The target is the mannose-specific EIIAB component of the bacterial phosphotransferase system, possibly just one domain of it. The site spans helices, strands and loops.

Target sequence: MNIVLARIDDRLIHGQVVTTWAKETKCERIIVCNDEISRDTIRKTLLTQVAPPGITASVVDIDKTIRVYNNPKYAETRALLLFTNPTDVLRLVEGGVGIKSVNIGGMSFKEGKRQITKVVSVNEQDVKAFQELHNRGVELEIRKVTSDSKVDLMSVLNGGH

The starting design was an 83-residue, three-helix minibinder: MEESIEDLSNEEKKALVQEIFFRILFPIATFLLDLYEKTDDEKLIQKGVKGLLKVRKMKNEMLKELGGDDEEQEEQEKEFDND

Here is the predicted structure of the unmutated complex.
Amino acid sequence: MNIVLARIDDRLIHGQVVTTWAKETKCERIIVCNDEISRDTIRKTLLTQVAPPGITASVVDIDKTIRVYNNPKYAETRALLLFTNPTDVLRLVEGGVGIKSVNIGGMSFKEGKRQITKVVSVNEQDVKAFQELHNRGVELEIRKVTSDSKVDLMSVLNGGH
Amino acid sequence: MEESIEDLSNEEKKALVQEIFFRILFPIATFLLDLYEKTDDEKLIQKGVKGLLKVRKMKNEMLKELGGDDEEQEEQEKEFDND
């Protein structure tokens, strides 16, 4: 599997932002990587319907994502991976998936999170996962849209108190 | 410059059908996802999903009439889900 983008966006496949990113990366498949959503038939069905023509949307669990990554049948598949959280990205990296850069597009504020930018809120589990990804040499960059300048997540995370 | 819809090739008609149905299905699916998050009322959402799937079936029937082979795409998705 050829990963053309790994993006954290807890709204997953929504609006023109995901469509724009999909066009810019020339992905042929958008893969929502999430254990809970992969077991939710309603949400899975709905998410497969939001992909634009020429792009296939799929929802799979983390273990399946690792298997597809290593499956020669999909070696040339240009995939955009979507995650709701950095812990799931770390699970892929720990499973041997070659992710060198993660785009953080949005992490909504919820009870138990603190806001570190207008579009990114984190809890302690998120911080630990981001720190471990950083320690493994993974780039962590914040951009909402393709034309935005990259913002280093770790600079904001460490500076924000 | 003076083109009519009757002069479109089957490939052009297929592309138009896919684009129009995406513009219909995307907001419906997005609305149902948002409503599901806010209400957690599975019975209500499933009624909406059934309606959405009927619209998708209509799209697939129109593409089949134009000589599309959408059965191959669905088989590839099932293989992906099973692999």

All structures and binding changes here were computed from modelled interfaces, and none was measured. Each trial mutated the best design so far, the incumbent, and mutations carried forward only where stated.

Trial 1 was T30E/E79K/D81Q. Binder T30 grazed target V50, E79 formed a salt bridge with target K73, and the D81 backbone hydrogen-bonded to target K64. Predicted binding was essentially unchanged. E30 reached target H14 and G15, and Q81 bonded to target K44 and V59, gains that may have offset the lost salt bridge.

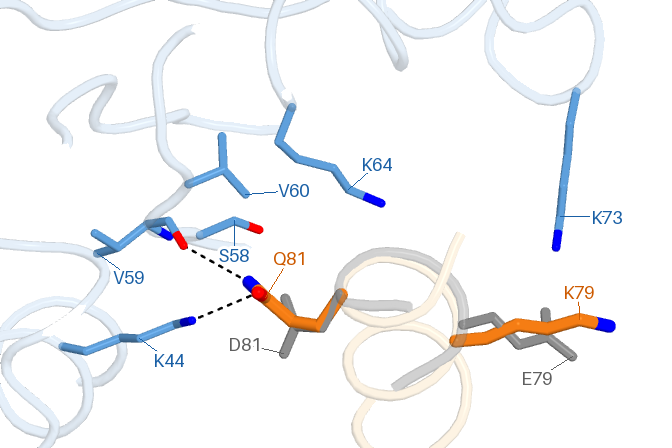
D81Q and E79K near target K44, V59, K64 and K73, with old side chains gray, new ones orange and target residues blue. Here and below, any dashes link polar atoms that lie close in one sampled model; a bond that most other predictions lack is treated as absent in the text.

Trial 2, E19P/F22P/L52F, changed two helix 1 residues, E19 beside target P53 and F22 against target A51, P52 and P53, plus helix 2's L52 on target Q49. The variant was predicted to bind far more weakly. F52 still met target Q49, but neither proline held a contact. Proline lacks a backbone NH, so helix distortion probably compounded the loss of the ring.

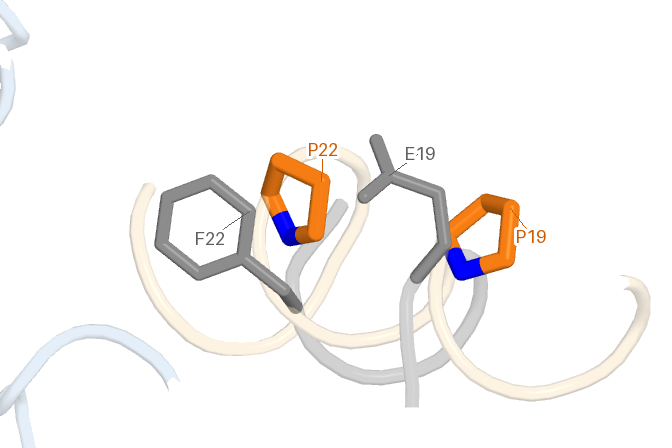
F22P and E19P, with the old binder superimposed on the new pose.

In trial 3, L25Y/A29S/D81N, binder L25 had skimmed target Q49, A29 lay near target L46, Q49 and V50, and D81 bonded to target K64. The predicted effect was negative. Y25 and N81 added no contacts, while S29 settled against target L46, perhaps an unfavorably greasy setting for a hydroxyl.

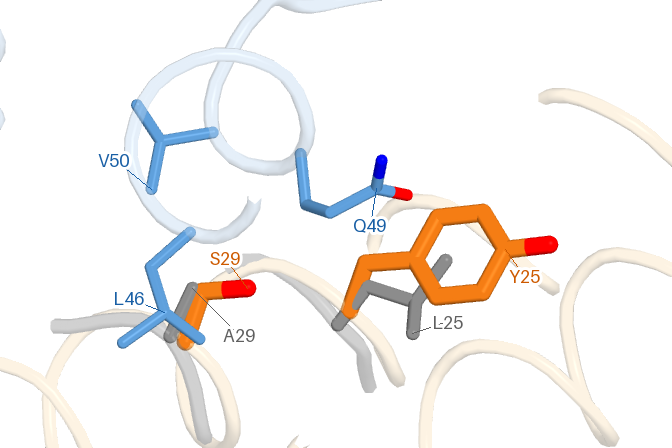
A29S and L25Y beside target L46, Q49 and V50.

Trial 4 made L25H/I45F/Q46Y. Binder L25 had brushed target Q49, while I45 grazed target I42 and Q46 rested on it. This came out far behind in the prediction. H25 hydrogen-bonded to target Q49, but F45 and Y46 hardly engaged target I42, suggesting that the rings fitted poorly.

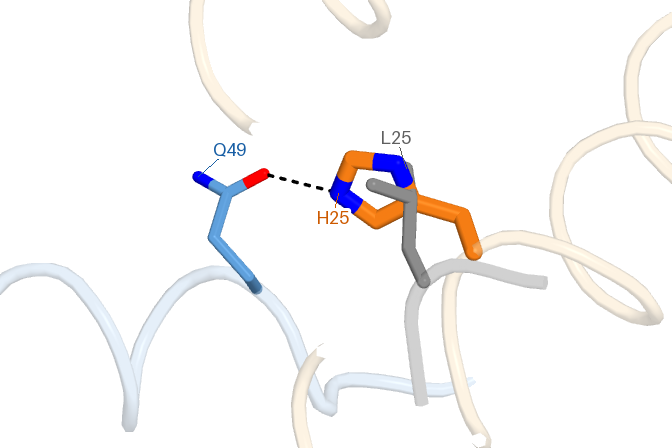
L25H beside target Q49.

Trial 5, Q18N/F22L/F26M, altered Q18 on target P53, F22 on the target's A51–P53 loop, and F26 on target G15 and V50. It was a much poorer predicted binder. N18 and M26 kept those partners, but L22 left the loop for target V50. Aromatic rings stack well against prolines, so losing F22 plausibly contributed.

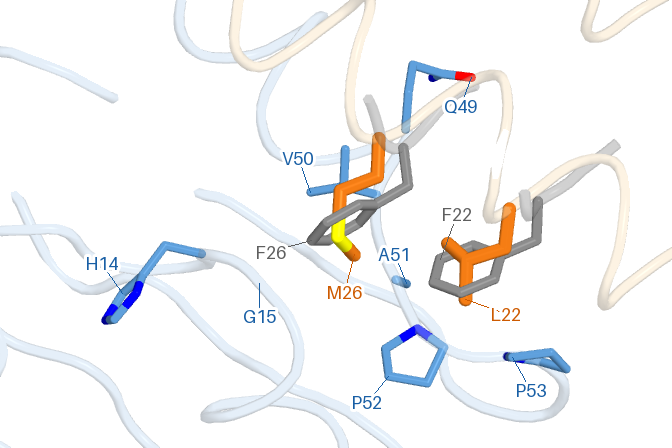
F22L and F26M with target G15 and V50 through P53.

Trial 6 was Y36L/E77L, where Y36 had lain against target D40 and I42, and E77 against target T56. The pair was predicted to impair binding. L36 contacted target I42 and R43, and L77 stayed on target T56. Binder F22 also lost the proline loop as F21 moved in, so a shift of helix 1 may have been involved.

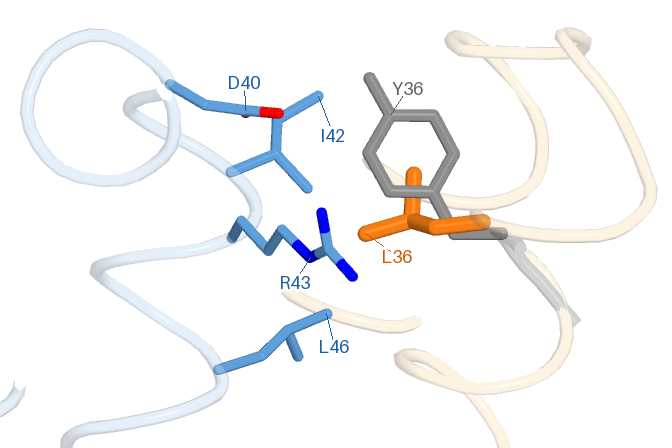
Y36L among target D40, I42, R43 and L46.

Trial 7, Y36M/Q46V/V49T, replaced residues covering target D40, I42 and L46. The predicted effect was strongly negative. The model could not place the binder reliably, leaving the new contacts unknown. Thinning the cover over that hydrophobic patch was one possible cause.

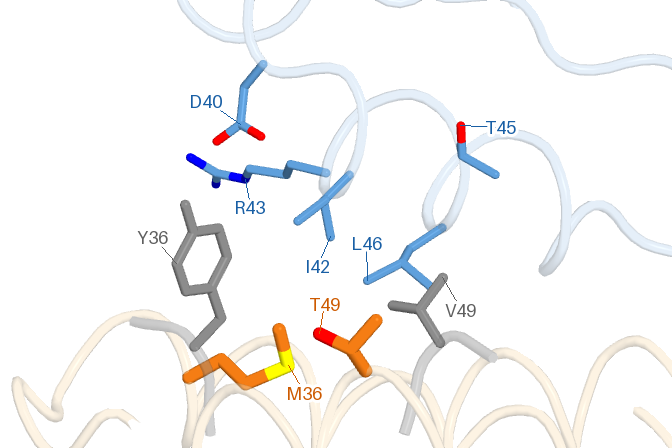
Y36M and V49T with target D40, I42 and L46.

Trial 8 introduced F22W/Q46A/L52E at positions touching the target's proline loop, I42 and Q49, respectively. The design fell far behind in the prediction. Yet W22 kept the loop, reached target V18 and hydrogen-bonded to the target backbone at V50 and A51. Binder A46 lost its contact and E52 put a charge against target Q49, which may have outweighed any benefit from tryptophan.

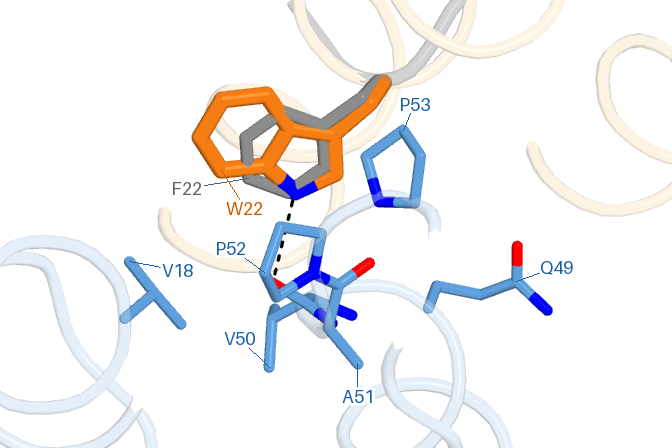
F22W with target V18 and V50 through P53.

In trial 9, Q46W/V49W/L52V, the original helix 2 residues had rested on target I42, L46 and Q49, respectively. The mutations were predicted to impair binding severely. No trustworthy pose emerged, possibly because two tryptophans were too bulky for the space between the helices.

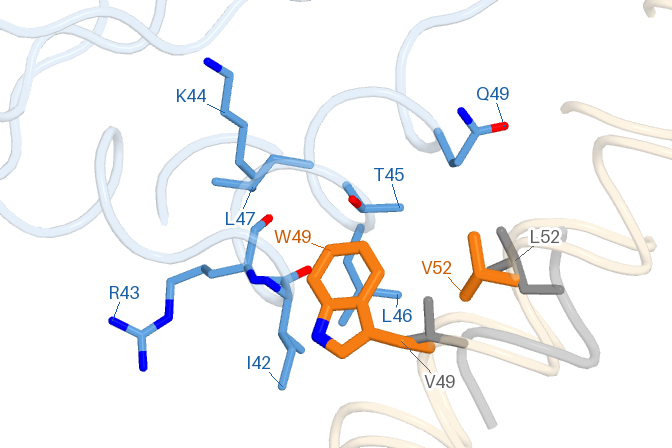
V49W and L52V, overlaid on the earlier pose, near target T45, L46 and Q49.

Trial 10 was A29V/E42I/L52V. Binder A29 had only skimmed target L46, Q49 and V50, while E42 lay on target I42 and L52 on target Q49. The variant was predicted to bind more tightly and became the incumbent. Binder V29 now nestled against target L46 and V50, V52 retained target Q49, and the new isoleucine hardly touched the target. Filling a small hydrophobic gap with V29 seemed the likeliest explanation, although no variant isolated it.

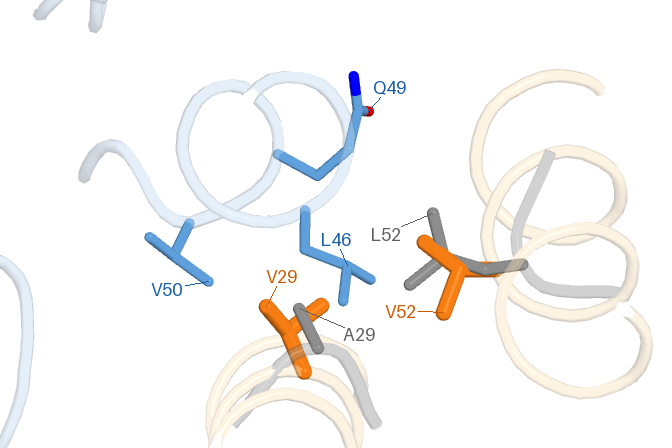
A29V and L52V beside target L46, Q49 and V50.

Trial 11 made F26P/R56A/F80Y. Binder F26 had covered target I13 through G15 and V50, R56 met target Q49, and F80 sat among target R29, I31, S58, V60, V68 and Y74. This was a poorer predicted binder. P26 kept only target V50, A56 scarcely reached target Q49, and Y80 kept only target R29. The largely nonpolar pocket may have disfavored a hydroxyl, but the proline could equally have been responsible.

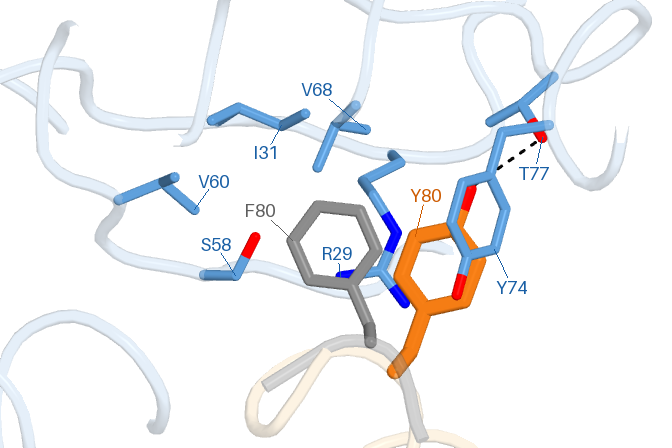
F80Y with target R29, I31, V60, V68 and Y74.

Trial 12, Q18R/D81Q, changed Q18 on target P53 and D81, whose backbone bonded to target K64. It came out ahead in the prediction, and both mutations were kept. Those contacts survived, and Q81 added hydrogen bonds to target K44 and the target's V59 backbone. Glutamine's reach probably helped, since neither the shorter aspartate nor asparagine made these bonds. In trial 1, accompanying mutations may have masked the benefit.

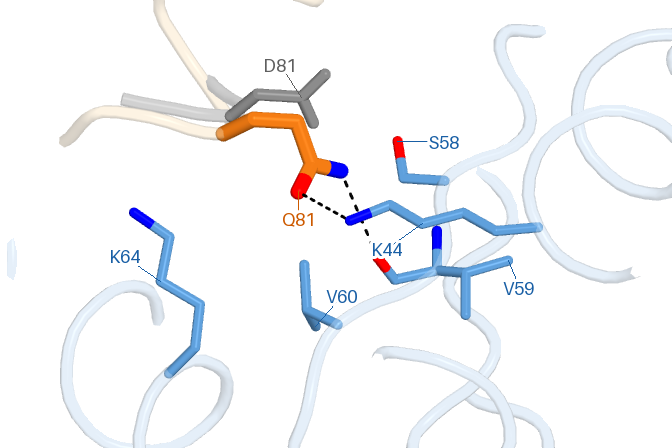
D81Q with target K44, V59 and K64.

In trial 13, L25I/T30E/Q73L, binder L25 had grazed target Q49, T30 had no stable partner, and Q73 hydrogen-bonded to target T56. The prediction stayed about level. I25 leaned on target Q49 and E30 engaged target H14 and G15, but L73 gave up the hydrogen bond, perhaps cancelling the gains.

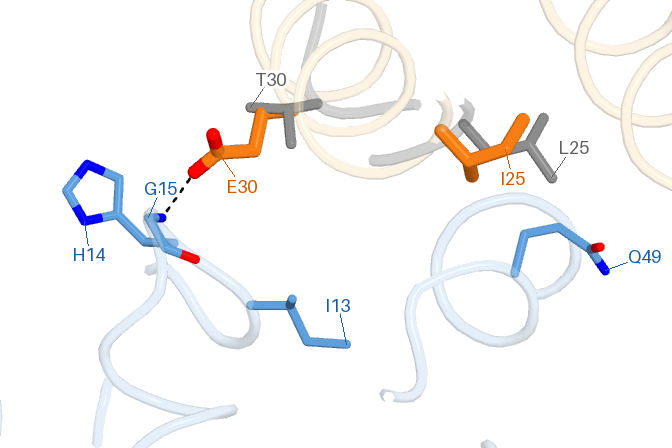
T30E and L25I near target H14, G15 and Q49.

Trial 14 was F22M/Q81R. Binder F22 had spanned target V50 through P53, and Q81 bonded to target K44, V59 and K64. The variant was predicted to bind more weakly. M22 lost both target prolines, and R81 retained only the backbone bond to target K64. Either loss could have mattered, and arginine probably suited the nearby lysines poorly.

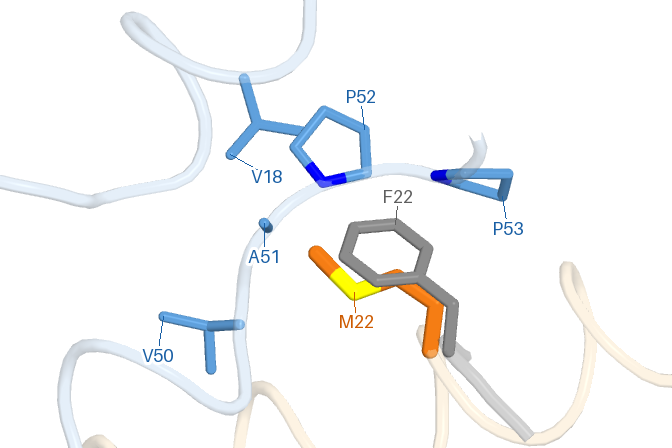
F22M with target V18 and V50 through P53.

Trial 15, E3I/T30E/V55I, changed three residues without lasting target contacts. The predicted effect was roughly neutral. Neither isoleucine engaged the target, while E30 again bonded to the target's G15 backbone, possibly earning no more than it cost to strip water from the carboxylate.

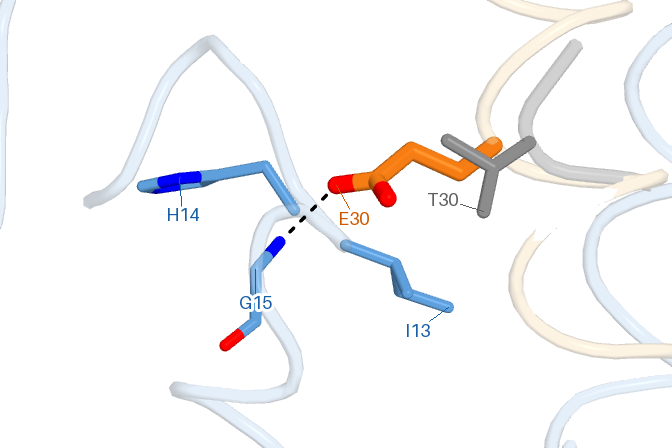
T30E beside target I13, H14 and G15.

Trial 16 made E19S/E79K, where E19 had brushed target P53 and E79 paired with target K73. Predicted binding hardly moved. S19 remained peripheral, and K79 put a like charge near target K73. The contacts did not explain this tolerance.

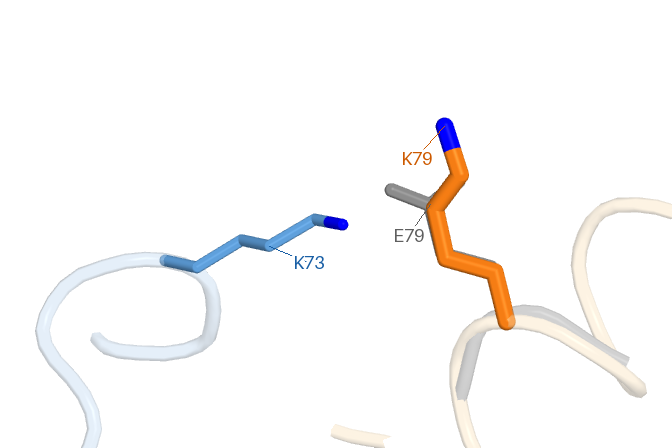
E79K beside target K73.

The best design overall came from trial 12. It carried Q18R/A29V/E42I/L52V/D81Q and was predicted to bind more tightly than the start, with a confidently modelled interface.

Final sequence: MEESIEDLSNEEKKALVREIFFRILFPIVTFLLDLYEKTDDIKLIQKGVKGVLKVRKMKNEMLKELGGDDEEQEEQEKEFQND

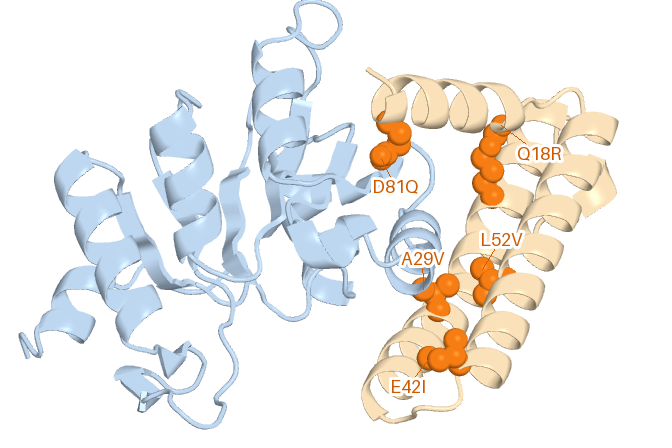
The final complex, with the target pale blue, the binder pale orange and mutated side chains as orange spheres.

The predictions favored a hydrophobic face on binder helix 1: F22 on the target's proline loop, F26 by target G15 and V50, V29, L32 and L33 around target L46, and Y36 at target D40 and I42. On helix 2 they favored compact side chains, V49 and V52. Near the binder's C-terminus they favored F80 against target V68 and Y74, and Q81 hydrogen-bonding to target K44 and V59, while the charge at binder position 79 seemed to matter little. Although mutations were always tested in groups, the pattern argued against prolines in helix 1, replacing the interface aromatics, and adding bulky rings to helix 2.